Designing an antibody Fv against Vibrio HxsD

A tyrosine on one helix of the Vibrio His-Xaa-Ser system protein HxsD lay where the two chains of the starting Fv met, touched by both VH and VL. Every structure and outcome here reflects a computer prediction of the interface, and none was measured at the bench.

Target sequence: MDVNTSPLSFDAKIYSKDALLKASYDLAKYAVFSISMKGSDLLVSIELSSPSTNYHQLCNEFRTVVNDHELRLTIDQQTRAIKETIISAALSEAGVE

Starting design: VH: QVQLVQSGAEVKKPGSSVKVSCKASGGTFSNSTVSWVRQAPGQGLEWMGWINFDTRYSNYAQKFQGRVIITADESSNTAYMELNSLKSEDTAVYYCAKELDYYTGGGRFGHSGILEIWGQGTMVTVSS VL: DIVLTQTPLSLPVSLGDQASISCRSSQSLLDNNGNNQLHWYLQKPGQSPKLLIYKASNRASGVPDRFSGSGSGTDFTLKISRVEAEDLGVYFCSQDMSLLKVTFGAGTKLELK

Predicted structure:
Amino acid sequence: MDVNTSPLSFDAKIYSKDALLKASYDLAKYAVFSISMKGSDLLVSIELSSPSTNYHQLCNEFRTVVNDHELRLTIDQQTRAIKETIISAALSEAGVE
Amino acid sequence: QVQLVQSGAEVKKPGSSVKVSCKASGGTFSNSTVSWVRQAPGQGLEWMGWINFDTRYSNYAQKFQGRVIITADESSNTAYMELNSLKSEDTAVYYCAKELDYYTGGGRFGHSGILEIWGQGTMVTVSS
Amino acid sequence: DIVLTQTPLSLPVSLGDQASISCRSSQSLLDNNGNNQLHWYLQKPGQSPKLLIYKASNRASGVPDRFSGSGSGTDFTLKISRVEAEDLGVYFCSQDMSLLKVTFGAGTKLELK
Repeated sequence: MDVNTSPLSFDAKIYSKDALLKASYDLAKYAVFSISMKGSDLLVSIELSSPSTNYHQLCNEFRTVVNDHELRLTIDQQTRAIKETIISAALSEAGVE
Repeated sequence: QVQLVQSGAEVKKPGSSVKVSCKASGGTFSNSTVSWVRQAPGQGLEWMGWINFDTRYSNYAQKFQGRVIITADESSNTAYMELNSLKSEDTAVYYCAKELDYYTGGGRFGHSGILEIWGQGTMVTVSS
Repeated sequence: DIVLTQTPLSLPVSLGDQASISCRSSQSLLDNNGNNQLHWYLQKPGQSPKLLIYKASNRASGVPDRFSGSGSGTDFTLKISRVEAEDLGVYFCSQDMSLLKVTFGAGTKLELK
């Protein structure tokens, strides 16, 4: 059984729960991830599923995957906002007639 | 029954890029993970990377890091593998494979590493 | 890194023979859930690989009962109880125990004597 270490901590003002969940899903083969909140931090406890997986390496990979998902969420939000602005402008032009 | 249909054979010059497509038919890539594997003539199988269609996370074998881009278009039910800076050693048949679903609980699926359904392969020949 | 060693590299058989192919791993493939992360594929001449066995012993959908997988930890065996012409080709084992890495054995060619 793998040794539990201190949970990973993510500042909830910077990191979203959605990105943490997606990263947990992507790496679920290698560990069980338990997400909780303490104050303004999102905490992630990790129990390795594979005896050959290095805990530190998995933690580093988890952080990388989380950052990738945060970037993707940011791009998705920016793209949506641009699309909504274009739609709003088009609707305003039609209504001015 | 899901079938994977890949784009046709390509002949490329060294230094160029190739993009191979892989479309699911008779099913969907939704909640699926897709791996890409290549096989040089007369050689074994070499894993290149995978993508999760749901989360869009992709991961690449270290050998291909920086040269390969694996993407997904869920709306067209298609995965893509692009390999840049081609060399003669990149001459191979390139396969996509839908992974067997890895159940994470609550109806979620992730990377399993088990290549259940394979495309027909795409021959990429790199020559001067 | 986990290395998979297949033996033999070539296995000549007659139709109807029992065939046995070995895959050895440099590290244990047994995970904390009791699953062996070793899988078997067959590539018939001119075709794509096809999944035969996953997690050491589970037959994939549509795979005949004459195929069986066994073993645990580092030593794994694929057996074919009665070889048919359609079973000829190259057999690969694979592992996915390594973090974000899938590797394959070099293959065993099952061919007629």

Numbering is sequential along each chain; binder residues carry VH or VL, and unprefixed residues belong to the target. That tyrosine, Y30, shared its helix with Y25, D26 and K29. VH loops lay along this stretch, while VL also reached the loop around S50 and the helix bearing Q57 and E61.

Variant 1. VH took N to I at position 52 and R to F at position 56, both in CDR-H2. The modelled interface improved, making this the running best. VH I52 rested against D26, replacing asparagine's hydrogen bond there and its contact with Y25. VH F56 still met R72 but lost a backbone hydrogen bond, and VH Y57 gained L27. Added nonpolar packing may have outweighed the lost bonds.

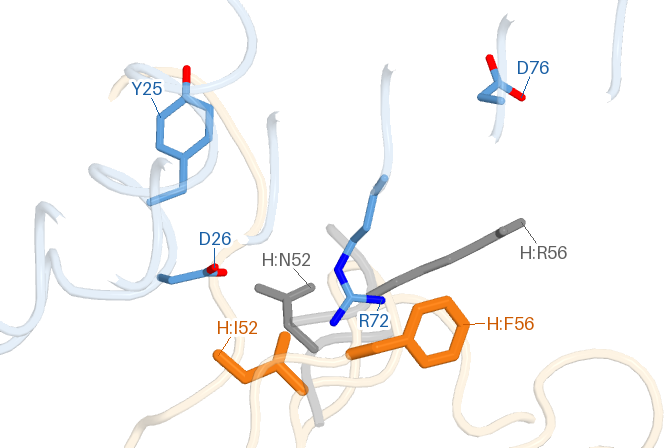
VH N to I at position 52 and R to F at position 56 near Y25, D26, R72 and D76, with old side chains gray, new ones orange and target residues blue. In every panel, a dashed line is a polar contact in that particular model; the text follows the consensus of the predictions, so the two can differ.

Variant 2. VH F to R at position 56 and Y to L at position 102 were predicted to weaken binding greatly. VH F56 had touched R72, and VH Y102 had touched K29, but the new complex could not be placed reliably. Since the starting design tolerated the arginine, losing the CDR-H3 ring seemed the likelier cause.

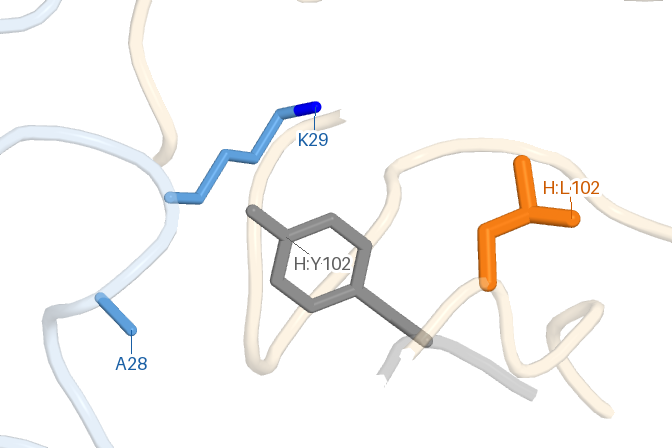
VH Y to L at position 102, overlaid on the earlier pose beside A28 and K29.

Variant 3. With VH F to V at position 109 and VL Q to S at position 27, the design underperformed badly in silico. No dependable binding geometry emerged. VH F109 had covered Y25 and A28, whereas VL Q27 only grazed S52, suggesting that valine was too small to replace the ring.

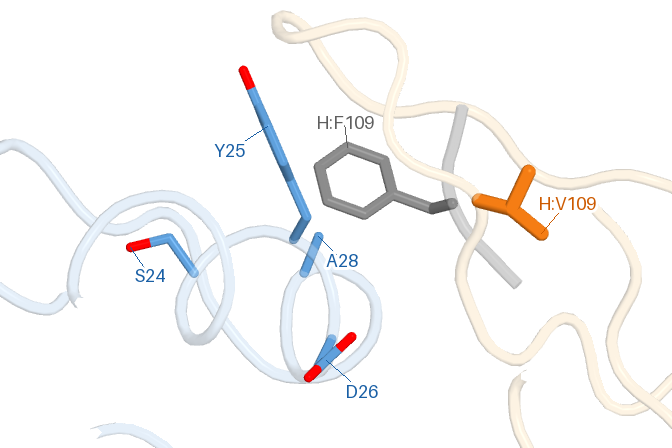
VH F to V at position 109, overlaid on the earlier pose beside Y25 and A28.

Variant 4. VH R to K at position 108 and VL M to A at position 97 were predicted to strengthen binding, and both were carried forward. VH K108 brushed Y25, where arginine had lacked a stable partner. VL A97 gave up methionine's packing against S50 and skimmed S52. These faint contacts did not explain the gain.

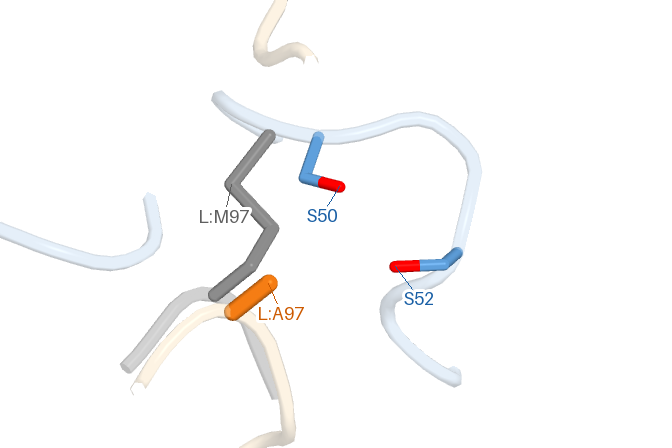
VL M to A at position 97, with S50 and S52.

Variant 5. After VH F to H at position 56 and VL L to N at position 99, the modelled interface deteriorated. Either VH ring merely grazed R72. In CDR-L3, however, VL L99 had nestled among Y30, Q57 and L58, and asparagine held none of them. VL L100 also lost its backbone hydrogen bond to Y30. This patch appeared to prefer a hydrophobic partner.

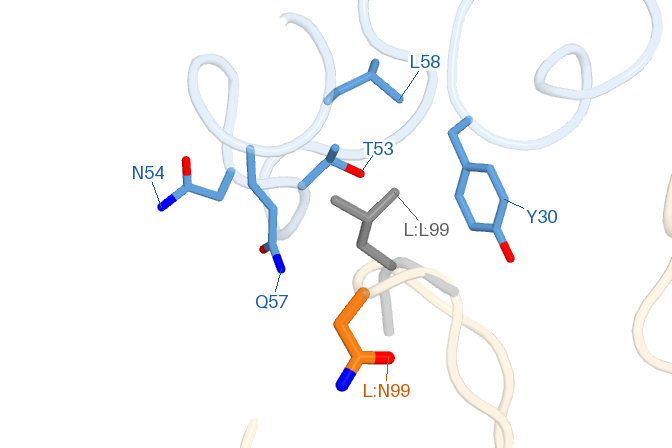
VL L to N at position 99, facing Y30, Q57 and L58.

Variant 6. VH D to S at position 54 and S to T at position 112 left predicted binding about the same, and neither was kept. VH S54 lost aspartate's hydrogen bond to Y25, while VH T112 turned a light touch on K29 into a backbone hydrogen bond. The two effects may have cancelled.

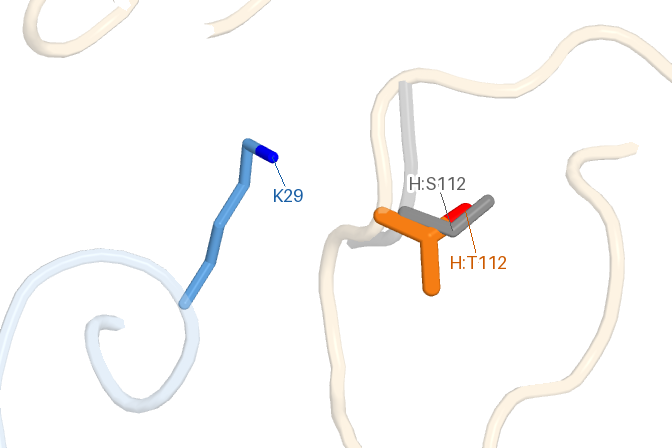
VH S to T at position 112, next to K29.

Variant 7. VH G to E at position 110 and VL L to P at position 100 were predicted to diminish binding sharply. VH G110 had skimmed Y25; glutamate formed a salt bridge with K29, but the Fv shifted, separating VH F109 from A28 and VH H111 from Y30. Proline, which lacks an amide hydrogen, lost leucine's backbone bond to Y30 and its packing against Y30 and E61.

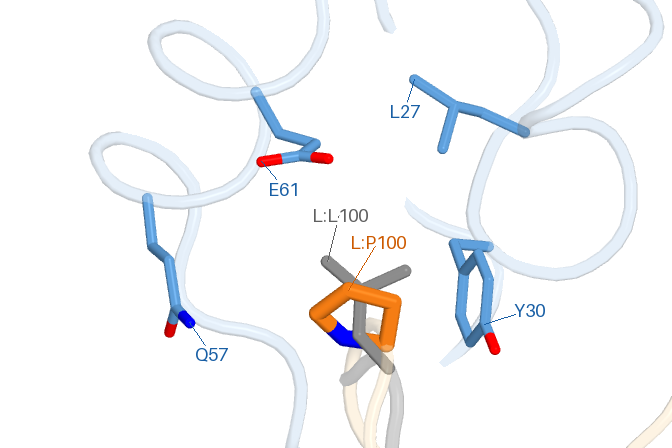
VL L to P at position 100, near Y30 and E61.

Variant 8. The design bearing VH I to D at position 52 and VL K to Q at position 101 underperformed severely in silico. VH I52 had leaned on D26, and VL K101 had scarcely reached Y30. The new placement was too uncertain to read, though repulsion between aspartate and D26 was a plausible cause.

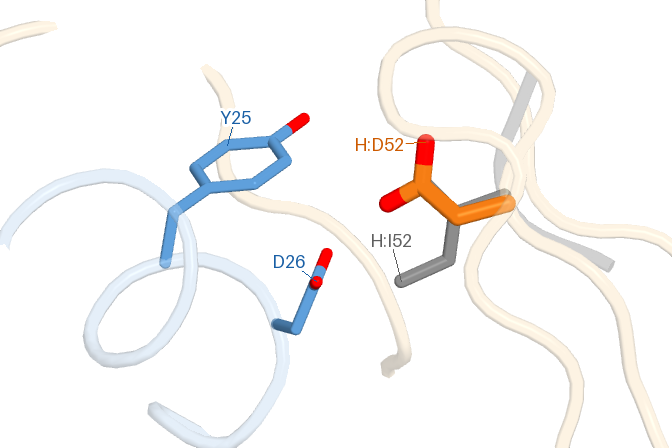
VH I to D at position 52, beside Y25 and D26.

Variant 9. With VH F to Y at position 109 and VL D to W at position 96, the modelled interface deteriorated drastically, leaving no trustworthy arrangement. VH F109 had lain against A28 and K29, and VL D96 had formed a salt bridge with K29. Replacing that charge with a bulky ring probably hurt, though neither mutation was tested alone.

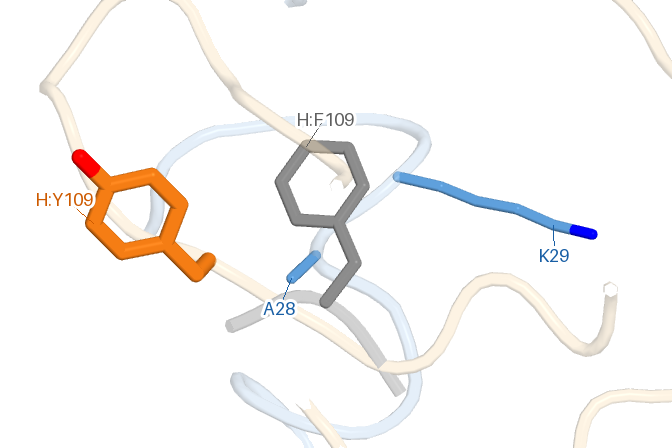
VH F to Y at position 109, with A28 and K29.

Variant 10. VH F to D at position 109 and G to L at position 110 were predicted to weaken binding substantially. VH D109 kept K29 but lost A28. VH L110 engaged D26 and L27, where glycine had brushed Y25. The Fv moved, VH I52 left D26, and VH T55 lost its hydrogen bond there, as though CDR-H3 had displaced CDR-H2.

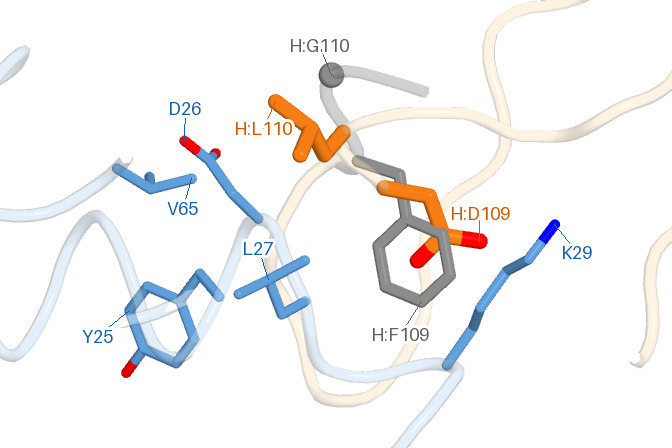
VH F to D at position 109 and G to L at position 110 near D26, L27 and K29, with the old binder overlaid on the new pose.

Variant 11. Combining VH F to Y at position 109 with VL L to R at position 100 underperformed in silico. VH Y109 retained A28 but not K29. VL R100 made a salt bridge with E61, surrendering leucine's packing and backbone bond to Y30. The charge pair apparently could not repay those losses.

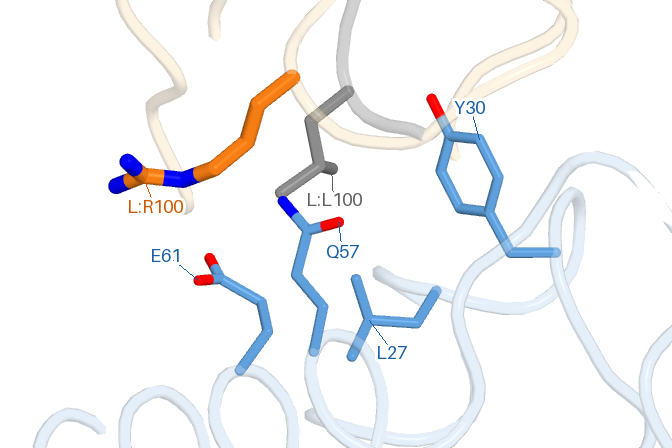
VL L to R at position 100, near Y30 and E61.

Variant 12. VL took L to Y at both positions 30 and 99, and the modelled interface deteriorated steeply. VL Y30, like the leucine before it, hardly met P51. VL Y99 lost the packing against target Y30, Q57 and L58, only grazing S52 and Q57. Its size or its hydroxyl may have fitted poorly.

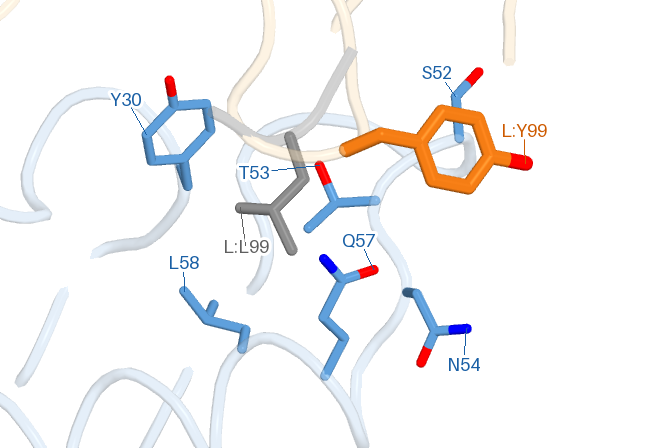
VL L to Y at position 99, with target Y30, S52, Q57 and L58.

Variant 13. VH W to L at position 50 and F to L at position 56 performed about equally in silico, so the running best stood. Before and after, the first position had no lasting contact and the second skimmed R72. VH Y57 traded L27 and E61 for D68 and H69. Neither replaced ring seemed essential.

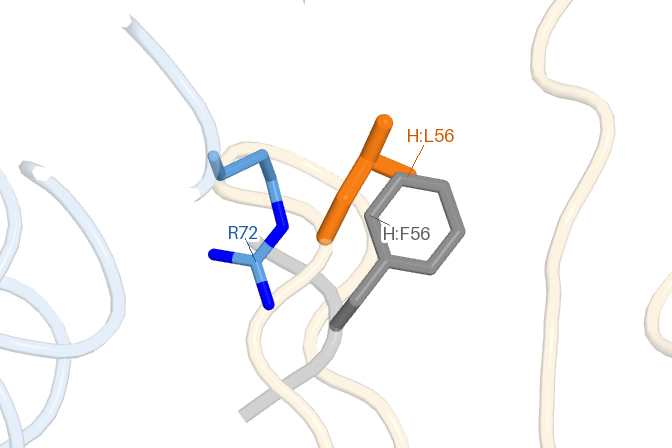
VH F to L at position 56, beside R72.

Variant 14. VH D to F at position 54 and VL L to F at position 99 were predicted to boost binding, giving a new running best. VH F54 packed against Y25 instead of hydrogen bonding to it. VL F99 kept Y30, Q57 and L58 and added T53 and E61, although VH H111 lost its hydrogen bond to Y30. Either mutation could have driven the gain, but the ring's fit argued against size as tyrosine's earlier problem.

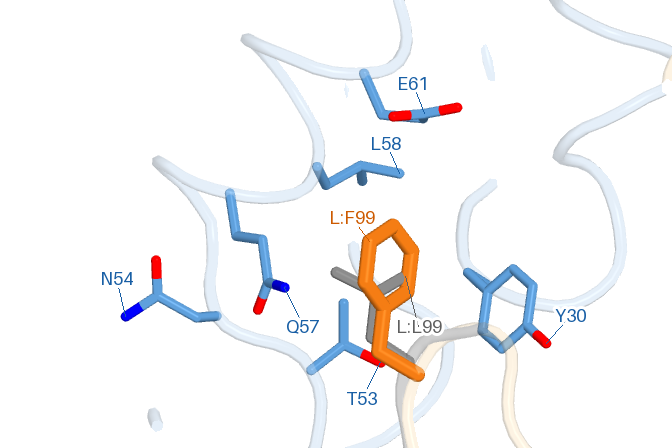
VL L to F at position 99, among Y30, T53, Q57, L58 and E61.

Variant 15. VH N to Y at position 31 and VL S to G at position 98 made little difference to predicted binding and were dropped. In CDR-H1, VH Y31 converted a glancing contact with Y25 into a backbone hydrogen bond. VL G98 stayed marginal to Y30, and K29 exchanged VH F109 for VH H111, perhaps an even trade.

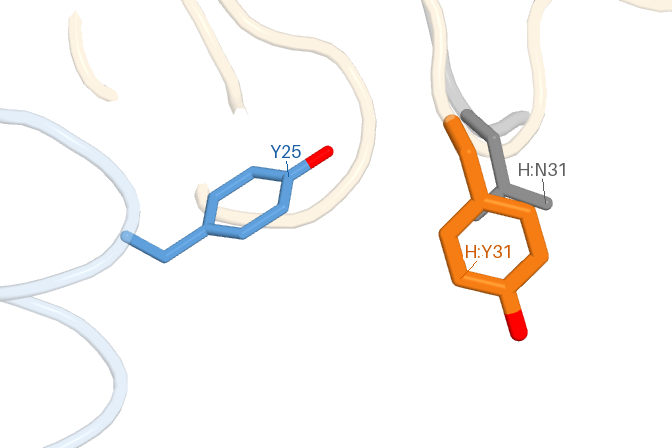
VH N to Y at position 31, next to Y25.

Variant 16. VH Y to D at position 57 and VL D to W at position 31 were predicted to diminish binding heavily. VH Y57 had spanned D26, L27 and V65 and hydrogen bonded to E61; aspartate instead put a presumably repulsive charge near D26 and D68. VL W31 extended a contact with S50 to K29, Y30 and S49, but VL Q37 lost its hydrogen bond to K29.

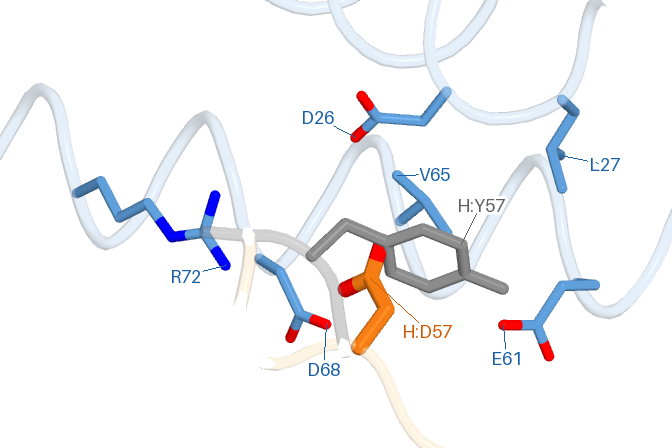
VH Y to D at position 57, near D26, L27, E61, V65 and D68.

Variant 14 was the overall best and far outperformed the start in silico, although its interface was predicted with only moderate confidence. It carried VH I52, F54, F56 and K108, together with VL A97 and F99.

Final design: VH: QVQLVQSGAEVKKPGSSVKVSCKASGGTFSNSTVSWVRQAPGQGLEWMGWIIFFTFYSNYAQKFQGRVIITADESSNTAYMELNSLKSEDTAVYYCAKELDYYTGGGKFGHSGILEIWGQGTMVTVSS VL: DIVLTQTPLSLPVSLGDQASISCRSSQSLLDNNGNNQLHWYLQKPGQSPKLLIYKASNRASGVPDRFSGSGSGTDFTLKISRVEAEDLGVYFCSQDASFLKVTFGAGTKLELK

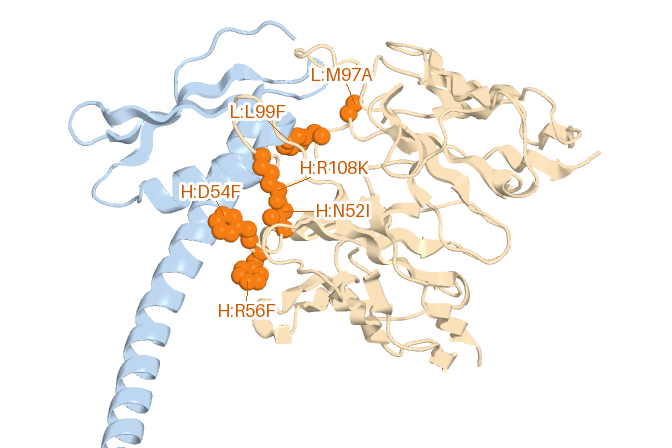
The final complex, with the target pale blue, the binder pale orange and the mutated side chains as orange spheres.

Overall, the predictions favored hydrophobic cover along the helix from Y25 to Y30: VH I52 on D26, VH F54 on Y25, VH F109 over A28 and K29, and VL F99 and VL L100 around Y30. Polar anchors accompanied this packing, with VH T55 bonded to D26, VH Y57 to E61, and VL D96 and VL Q37 to K29. VH positions 31, 50 and 112 appeared tolerant.

With the caution that mutations always came in pairs, the predictions disfavored acidic side chains near D26, polar ones at VL position 99, and larger residues in place of VH G110. They also favored preserving the hold on Y30 over adding a salt bridge at its expense.